# Shaping a minibinder against an ABM domain-containing protein

The target was an ABM domain-containing protein from Gammaproteobacteria, possibly one domain of a longer chain: MEQVIEMVSFKLIEGTSAQTYIAASEQSQAFVASQPGFLYRSLSHDAASDSWTDVVYWQDMEAAKKAGEQFKSHADCQPLMALIEPNSVDMRHQLIKMSSCNS

The starting design was an 81-residue minibinder: GLSEEEKKEYEEIGRKYKPKILELLEKNKGKSFAEIYRAVSPELVDDVYEELDDDDERSIFAAYKAIYYILKNRKKLLKEQ

The site centred on the target's helical residues M81, A82 and P86, with I13 and V89 in loops, V8 and M91 on strands, and the polar K72, S73 and Q78 nearby. The binder approached it with helix 2, helix 3 and the loop between them. All structures here were predicted, and all outcomes came from scoring those modelled interfaces, not from measurement.

## 1. R38P

In binder helix 2, R38 rested against target A82 and L83. The candidate with proline there was inferior by the score. Proline only grazed those residues, and although binder P42 and Y64 gained contacts, binder F61 lost target V8 and M91. Proline lacks a backbone NH and may have distorted the helix.

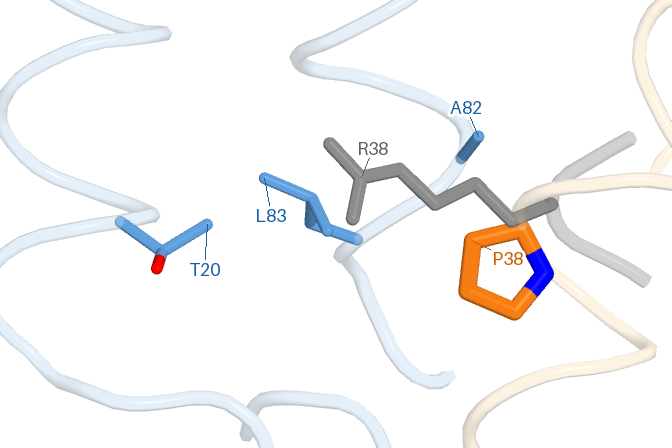
R38P beside target A82 and L83, with the old side chain gray, the new one orange and target residues blue. Throughout, dashed lines are the polar contacts of just the one model drawn; the text goes by what most predictions agree on, which may be fewer bonds.

## 2. R38Q

The same arginine, lying on target A82 and L83, became glutamine. This candidate was expected to be a stronger binder and became the current lead. Glutamine kept both contacts, while binder I60 additionally reached target G68 and M91. A neutral, helix-compatible side chain probably suited this nonpolar patch better than a charged one.

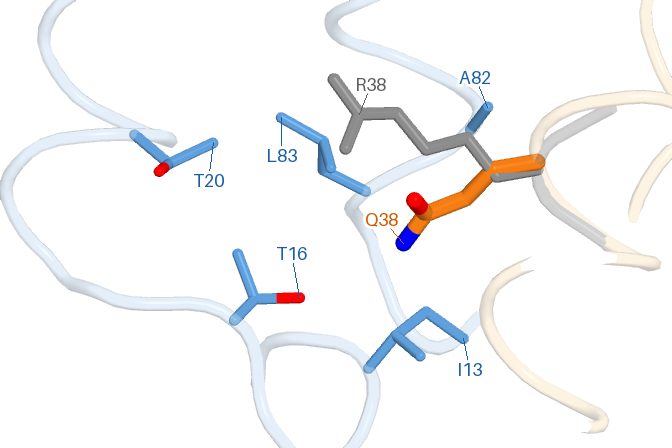
R38Q with target A82, L83 and nearby I13.

## 3. F61I/K65R

In binder helix 3, F61 sat among target V8, M81, I84 and V89, and K65 touched target P86. Swapping both gave a candidate inferior to the current lead by the score. Isoleucine reached only target V89 and M91, while arginine hydrogen-bonded to the backbone of target P86 and V89. Lost ring packing may have outweighed the new bonds, though the swaps were not separated.

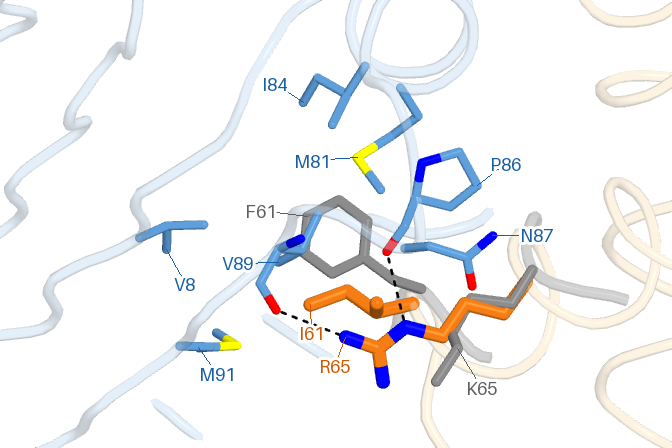
F61I/K65R among target V8, M81, I84, P86, V89 and M91.

## 4. Y64V/Y68H

Two tyrosines of binder helix 3 changed together: Y64, which lay on target M81, and Y68, which met target I13 and P86. A far weaker binder was expected, and no reliable placement on the target emerged. Both smaller side chains probably covered less nonpolar surface, but neither could be blamed alone.

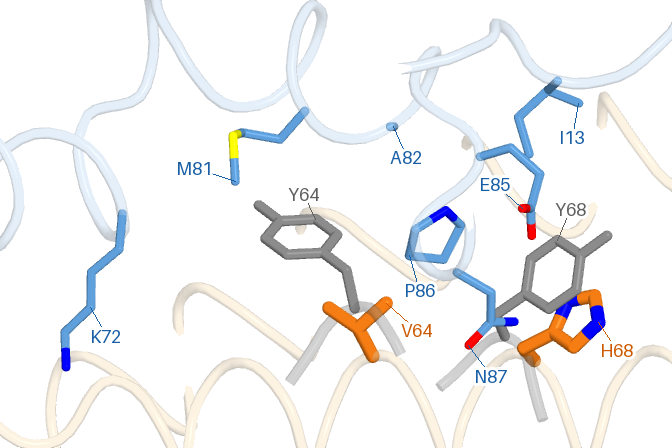
Y64V/Y68H drawn on the current lead's pose, near target I13, M81 and P86.

## 5. F61V

Valine replaced binder F61, whose ring contacted target V8, M81, I84 and V89. By the score, the result was far inferior. Valine retained only V89, and neighbouring binder I60 lost target G68, M81 and M91. This single swap suggested that the large ring both filled a hydrophobic patch and held the adjacent loop in place.

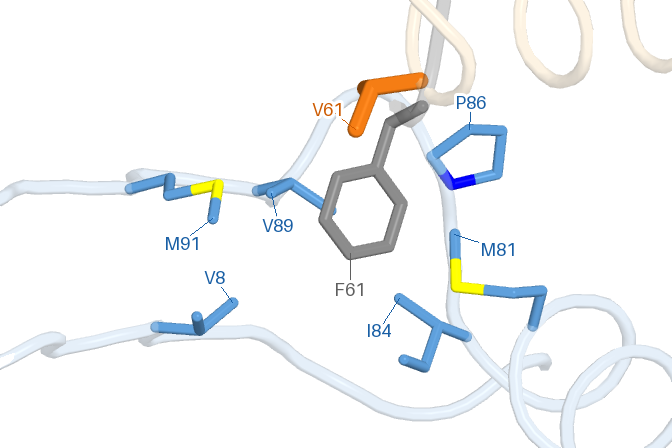
F61V facing target V8, M81, I84 and V89.

## 6. D46N/Y68E

Binder D46, in helix 2, just brushed target S73, while binder Y68 leaned on target I13 and P86. With asparagine and glutamate in their places, the candidate was expected to bind far more weakly. Its position on the target was uncertain. A carboxylate is a poor match for isoleucine and proline, although D46N may also have contributed.

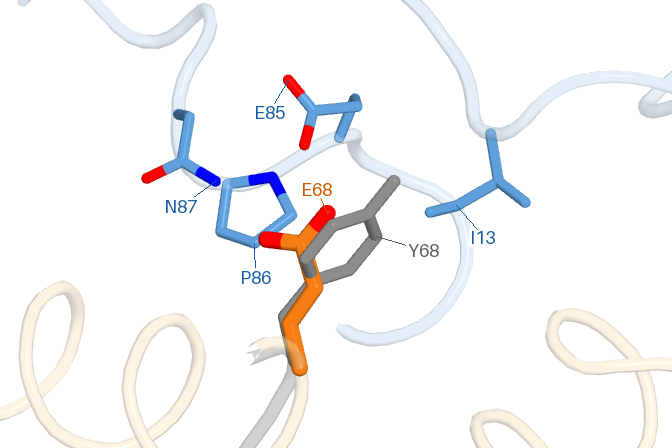
Y68E overlaid on the current lead's pose, beside target I13, E85 and P86.

## 7. K65V

Binder K65, which lay against target P86, was changed to valine. The candidate proved far inferior by the score, with no dependable bound arrangement. Valine is short, uncharged and less comfortable in a helix than lysine, and any of these differences could have mattered.

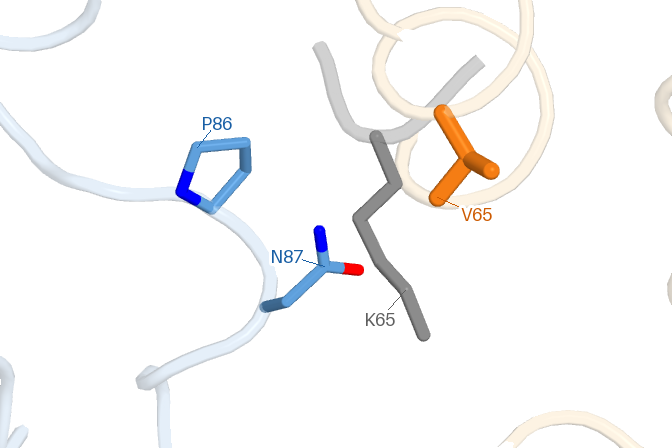
K65V placed on the current lead's pose, near target P86 and N87.

## 8. S41F

The small S41 of binder helix 2, only marginally in contact with target A82, became phenylalanine. The prediction was for a weaker binder. The ring reached target Q78 and A82, while binder Y37 lost target P86. Despite the added contact, phenylalanine may have been too bulky for this gap.

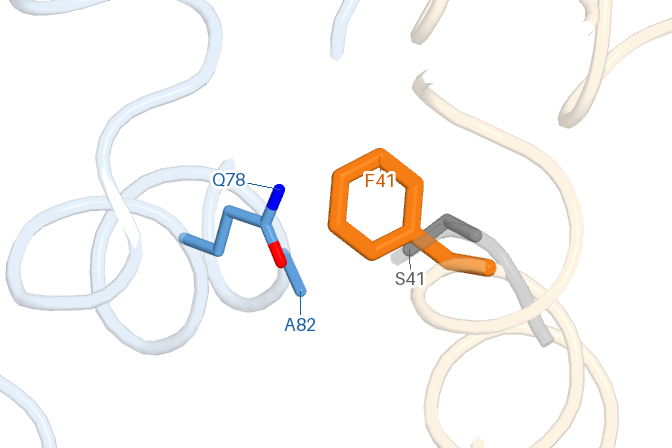
S41F next to target Q78 and A82.

## 9. Y37F

This swap removed the hydroxyl from Y37 in binder helix 2, a residue touching target I13, A82 and P86. The score placed it far below the current lead. Phenylalanine kept those partners, but binder I60 lost target G68 and M91, and binder F61 lost target I84. The local contacts did not explain so large a drop; the hydroxyl may have influenced how the whole binder sat.

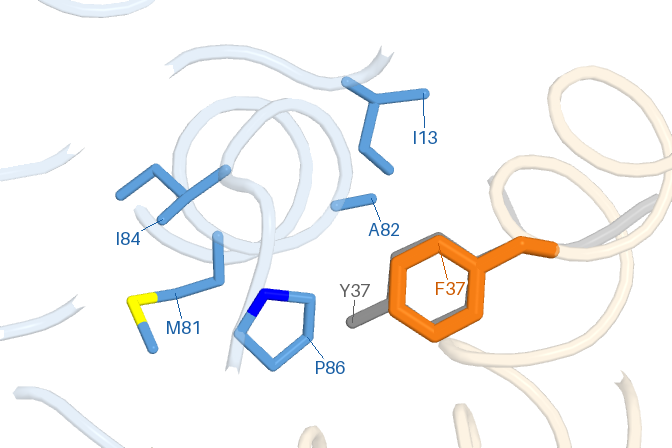
Y37F with target I13, A82 and P86.

## 10. Y64F/K65E

Binder Y64, on target M81, lost its hydroxyl, and binder K65, on target P86, had its charge reversed. The pair was expected to make a much weaker binder. Both contacts survived and F64 added target A82, yet binder I60 parted from target G68 and M91. Repulsion between the new glutamate and target E85 was one possible cause, and the missing hydroxyl another.

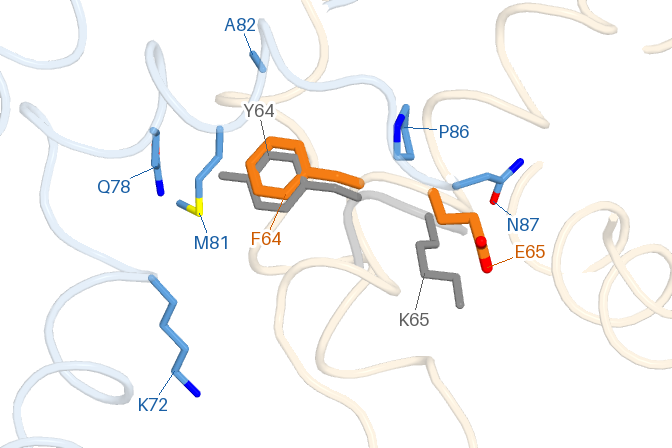
Y64F/K65E alongside target M81, A82 and P86.

## 11. K65M

Methionine took the place of binder K65, the neighbour of target P86. This candidate was far inferior by the score and could not be placed with confidence. Methionine is long and helix-friendly like lysine, so this result, together with K65V, suggested that the position needed a charged or polar tip.

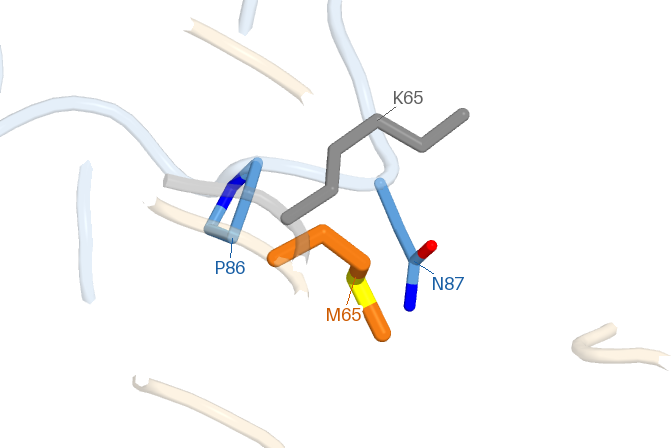
K65M near target P86 and N87.

## 12. Y49S/Y68K

Y49 in binder helix 2 lay along target K72, and binder Y68 covered target I13 and P86. Changing them to serine and lysine gave a far weaker predicted binder. No trustworthy complex was modelled. Removing aromatic surface from two separate parts of the interface was the likely cause, with each swap's share unknown.

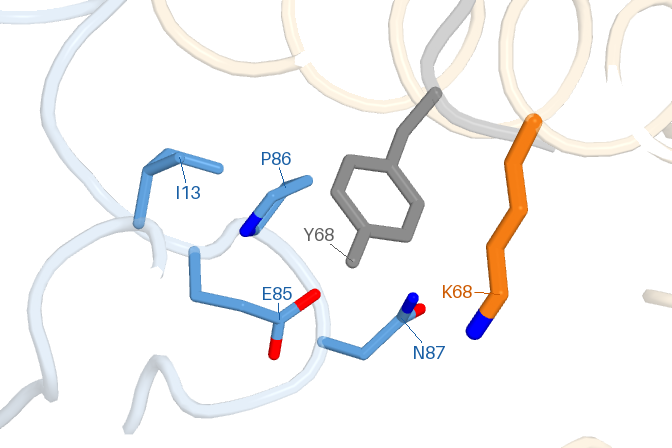
Y68K superimposed on the current lead's pose, by target I13, E85 and P86.

## 13. G1S/S41V

Binder G1, at the chain's start, had no stable target partner, and binder S41 only skimmed target A82. The candidate carrying serine and valine was superior by the score and became the current lead, retaining R38Q. Valine settled onto target A82, while serine made no lasting contact. Binder Y37 lost target P86, as it had with S41F, so that loss alone did not decide either outcome. A modest hydrophobic group plausibly fitted where a ring was too large, though S41V was never tested alone.

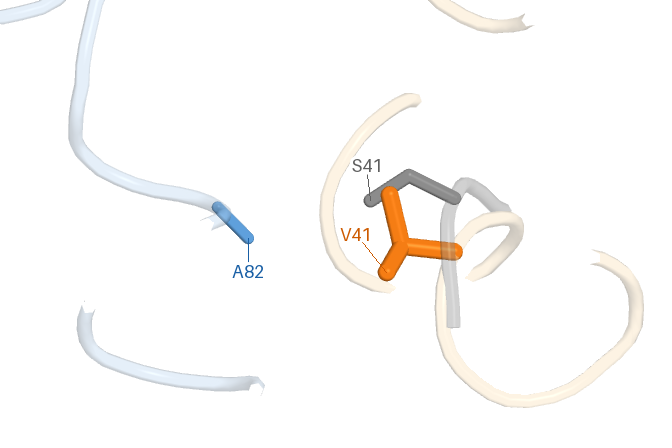
S41V opposite target A82.

## 14. D46F/R58T

Binder D46, which grazed target S73, became phenylalanine, and binder R58, a loop residue without a consistent target contact, became threonine. Against the new lead, a far weaker binder was expected. The ring met target K72, S73 and Q78, but binder I60 lost target G68 and M91, and binder F61 lost target V8. Bulk at this polar edge may have shifted the binder off the hydrophobic patch.

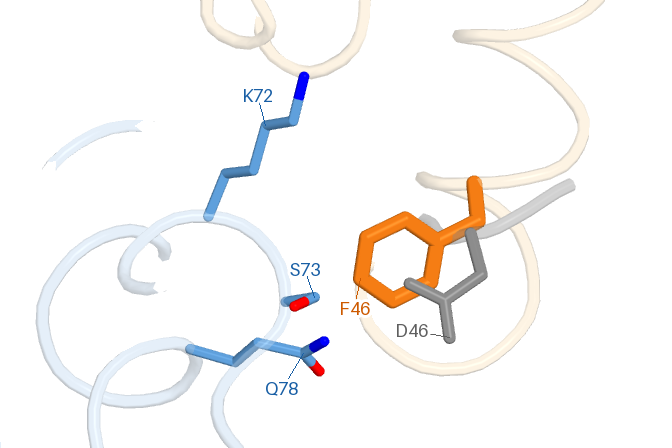
D46F with target K72, S73 and Q78.

## 15. P42A/D46L

In binder helix 2, P42 and D46 made only glancing contact with target Q78 and S73, respectively. Alanine and leucine there were far inferior by the score. Alanine had no regular partner, leucine pressed on target S73, and binder Y49 gained a hydrogen bond to target K72. However, binder V41 lost target A82, and binder I60 lost target G68 and M91. Either swap could have altered the seating of the helix.

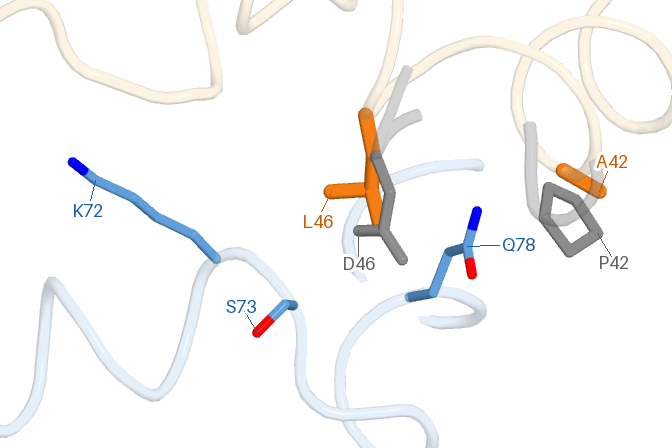
P42A/D46L beside target K72, S73 and Q78.

## 16. P42S/F61Y

Serine replaced binder P42, at the fringe of target Q78, and tyrosine replaced binder F61, nestled among target V8, M81, I84 and V89. Much weaker binding was predicted. Serine still hardly reached Q78, while tyrosine kept M81 and V89 but traded V8 and I84 for target P86. Binder Y49 and I60 also lost contacts. The hydroxyl may have been unwelcome in a nonpolar pocket, although P42S could not be excluded.

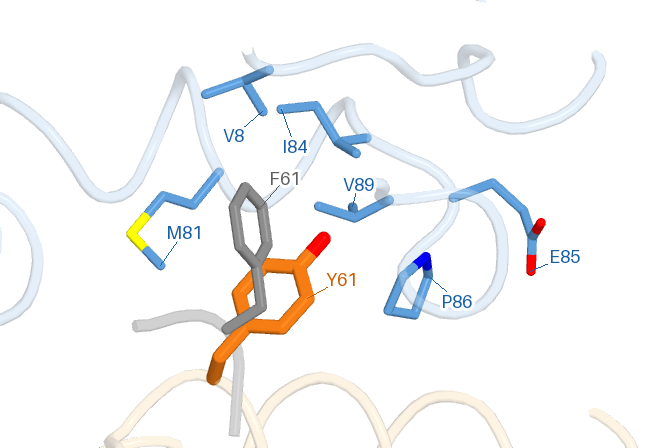
F61Y among target V8, M81, I84, P86 and V89.

## 17. D46F

Binder D46, lightly touching target S73, was now swapped for phenylalanine on its own. The candidate was far inferior by the score. The ring again engaged target K72, S73 and Q78, while binder V41 lost target A82 and binder I60 lost target G68 and M91. D46F was thus damaging without R58T, perhaps through its bulk or the removal of a negative charge near target K72.

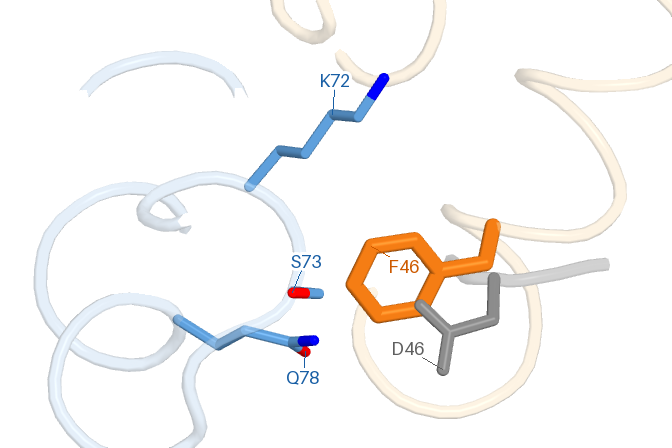
The single swap D46F near target K72, S73 and Q78.

## 18. Y68F

In the current lead, binder Y68 contacted target I13, E85 and P86. With phenylalanine there, the score was essentially unchanged, and the swap was not kept. The ring held E85 and P86 but no longer reached I13. The hydroxyl therefore seemed dispensable here, unlike that of binder Y37.

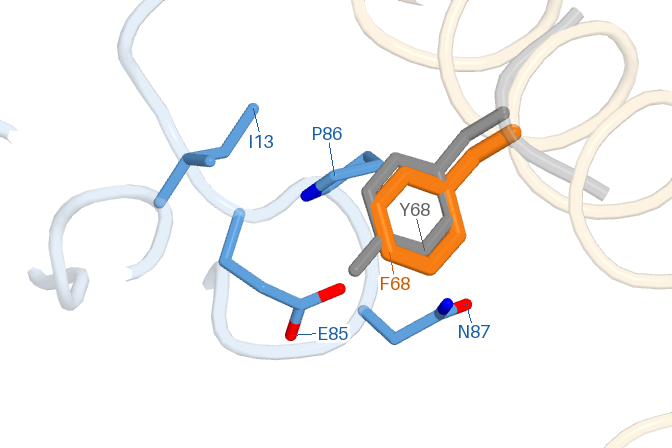
Y68F with target I13, E85 and P86.

## The final design and what the target wants

The best design was candidate 13, carrying G1S/R38Q/S41V. It had a confidently predicted interface and was expected to be a far stronger binder than the start.

Its sequence was: SLSEEEKKEYEEIGRKYKPKILELLEKNKGKSFAEIYQAVVPELVDDVYEELDDDDERSIFAAYKAIYYILKNRKKLLKEQ

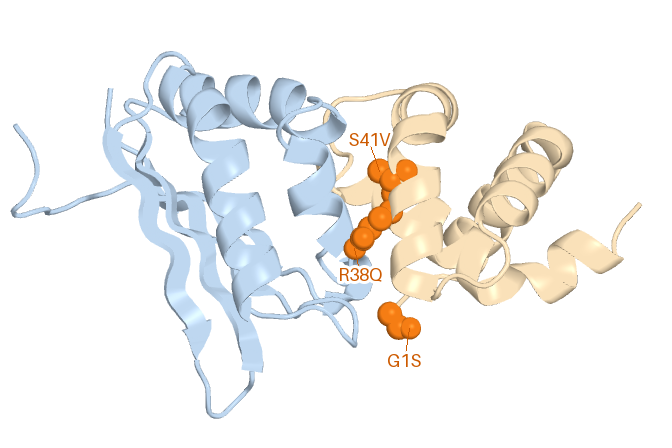
The whole final complex, with the target pale blue, the binder pale orange and the G1S/R38Q/S41V side chains as orange spheres.

The predictions favored a hydrophobic centre, with binder F61 on target V8, M81, I84 and V89, and binder I60 on target G68, F71, K72, M81 and M91. Many inferior candidates loosened I60, even through distant swaps. Aromatic binder residues surrounded this centre: Y37 on target I13 and A82, Y49 on target K72, Y64 on target M81, and tyrosine or phenylalanine at 68 on target E85 and P86. Binder Y49 and Y64 were changed only in paired swaps, so their individual importance remained less certain.

Facing target A82, the models preferred neutral glutamine at binder position 38 and, probably, compact valine at 41. They also favored keeping binder K65 and D46 as they were, and in the final model binder D53 formed a salt bridge with target K72.

The changes to avoid, by these predictions, were proline at binder position 38, a bulky ring at 41 or 46, a smaller side chain at 61, a nonpolar one at 65, and removal of the Y37 hydroxyl. New contacts at the edge did not compensate when the hydrophobic centre lost its packing.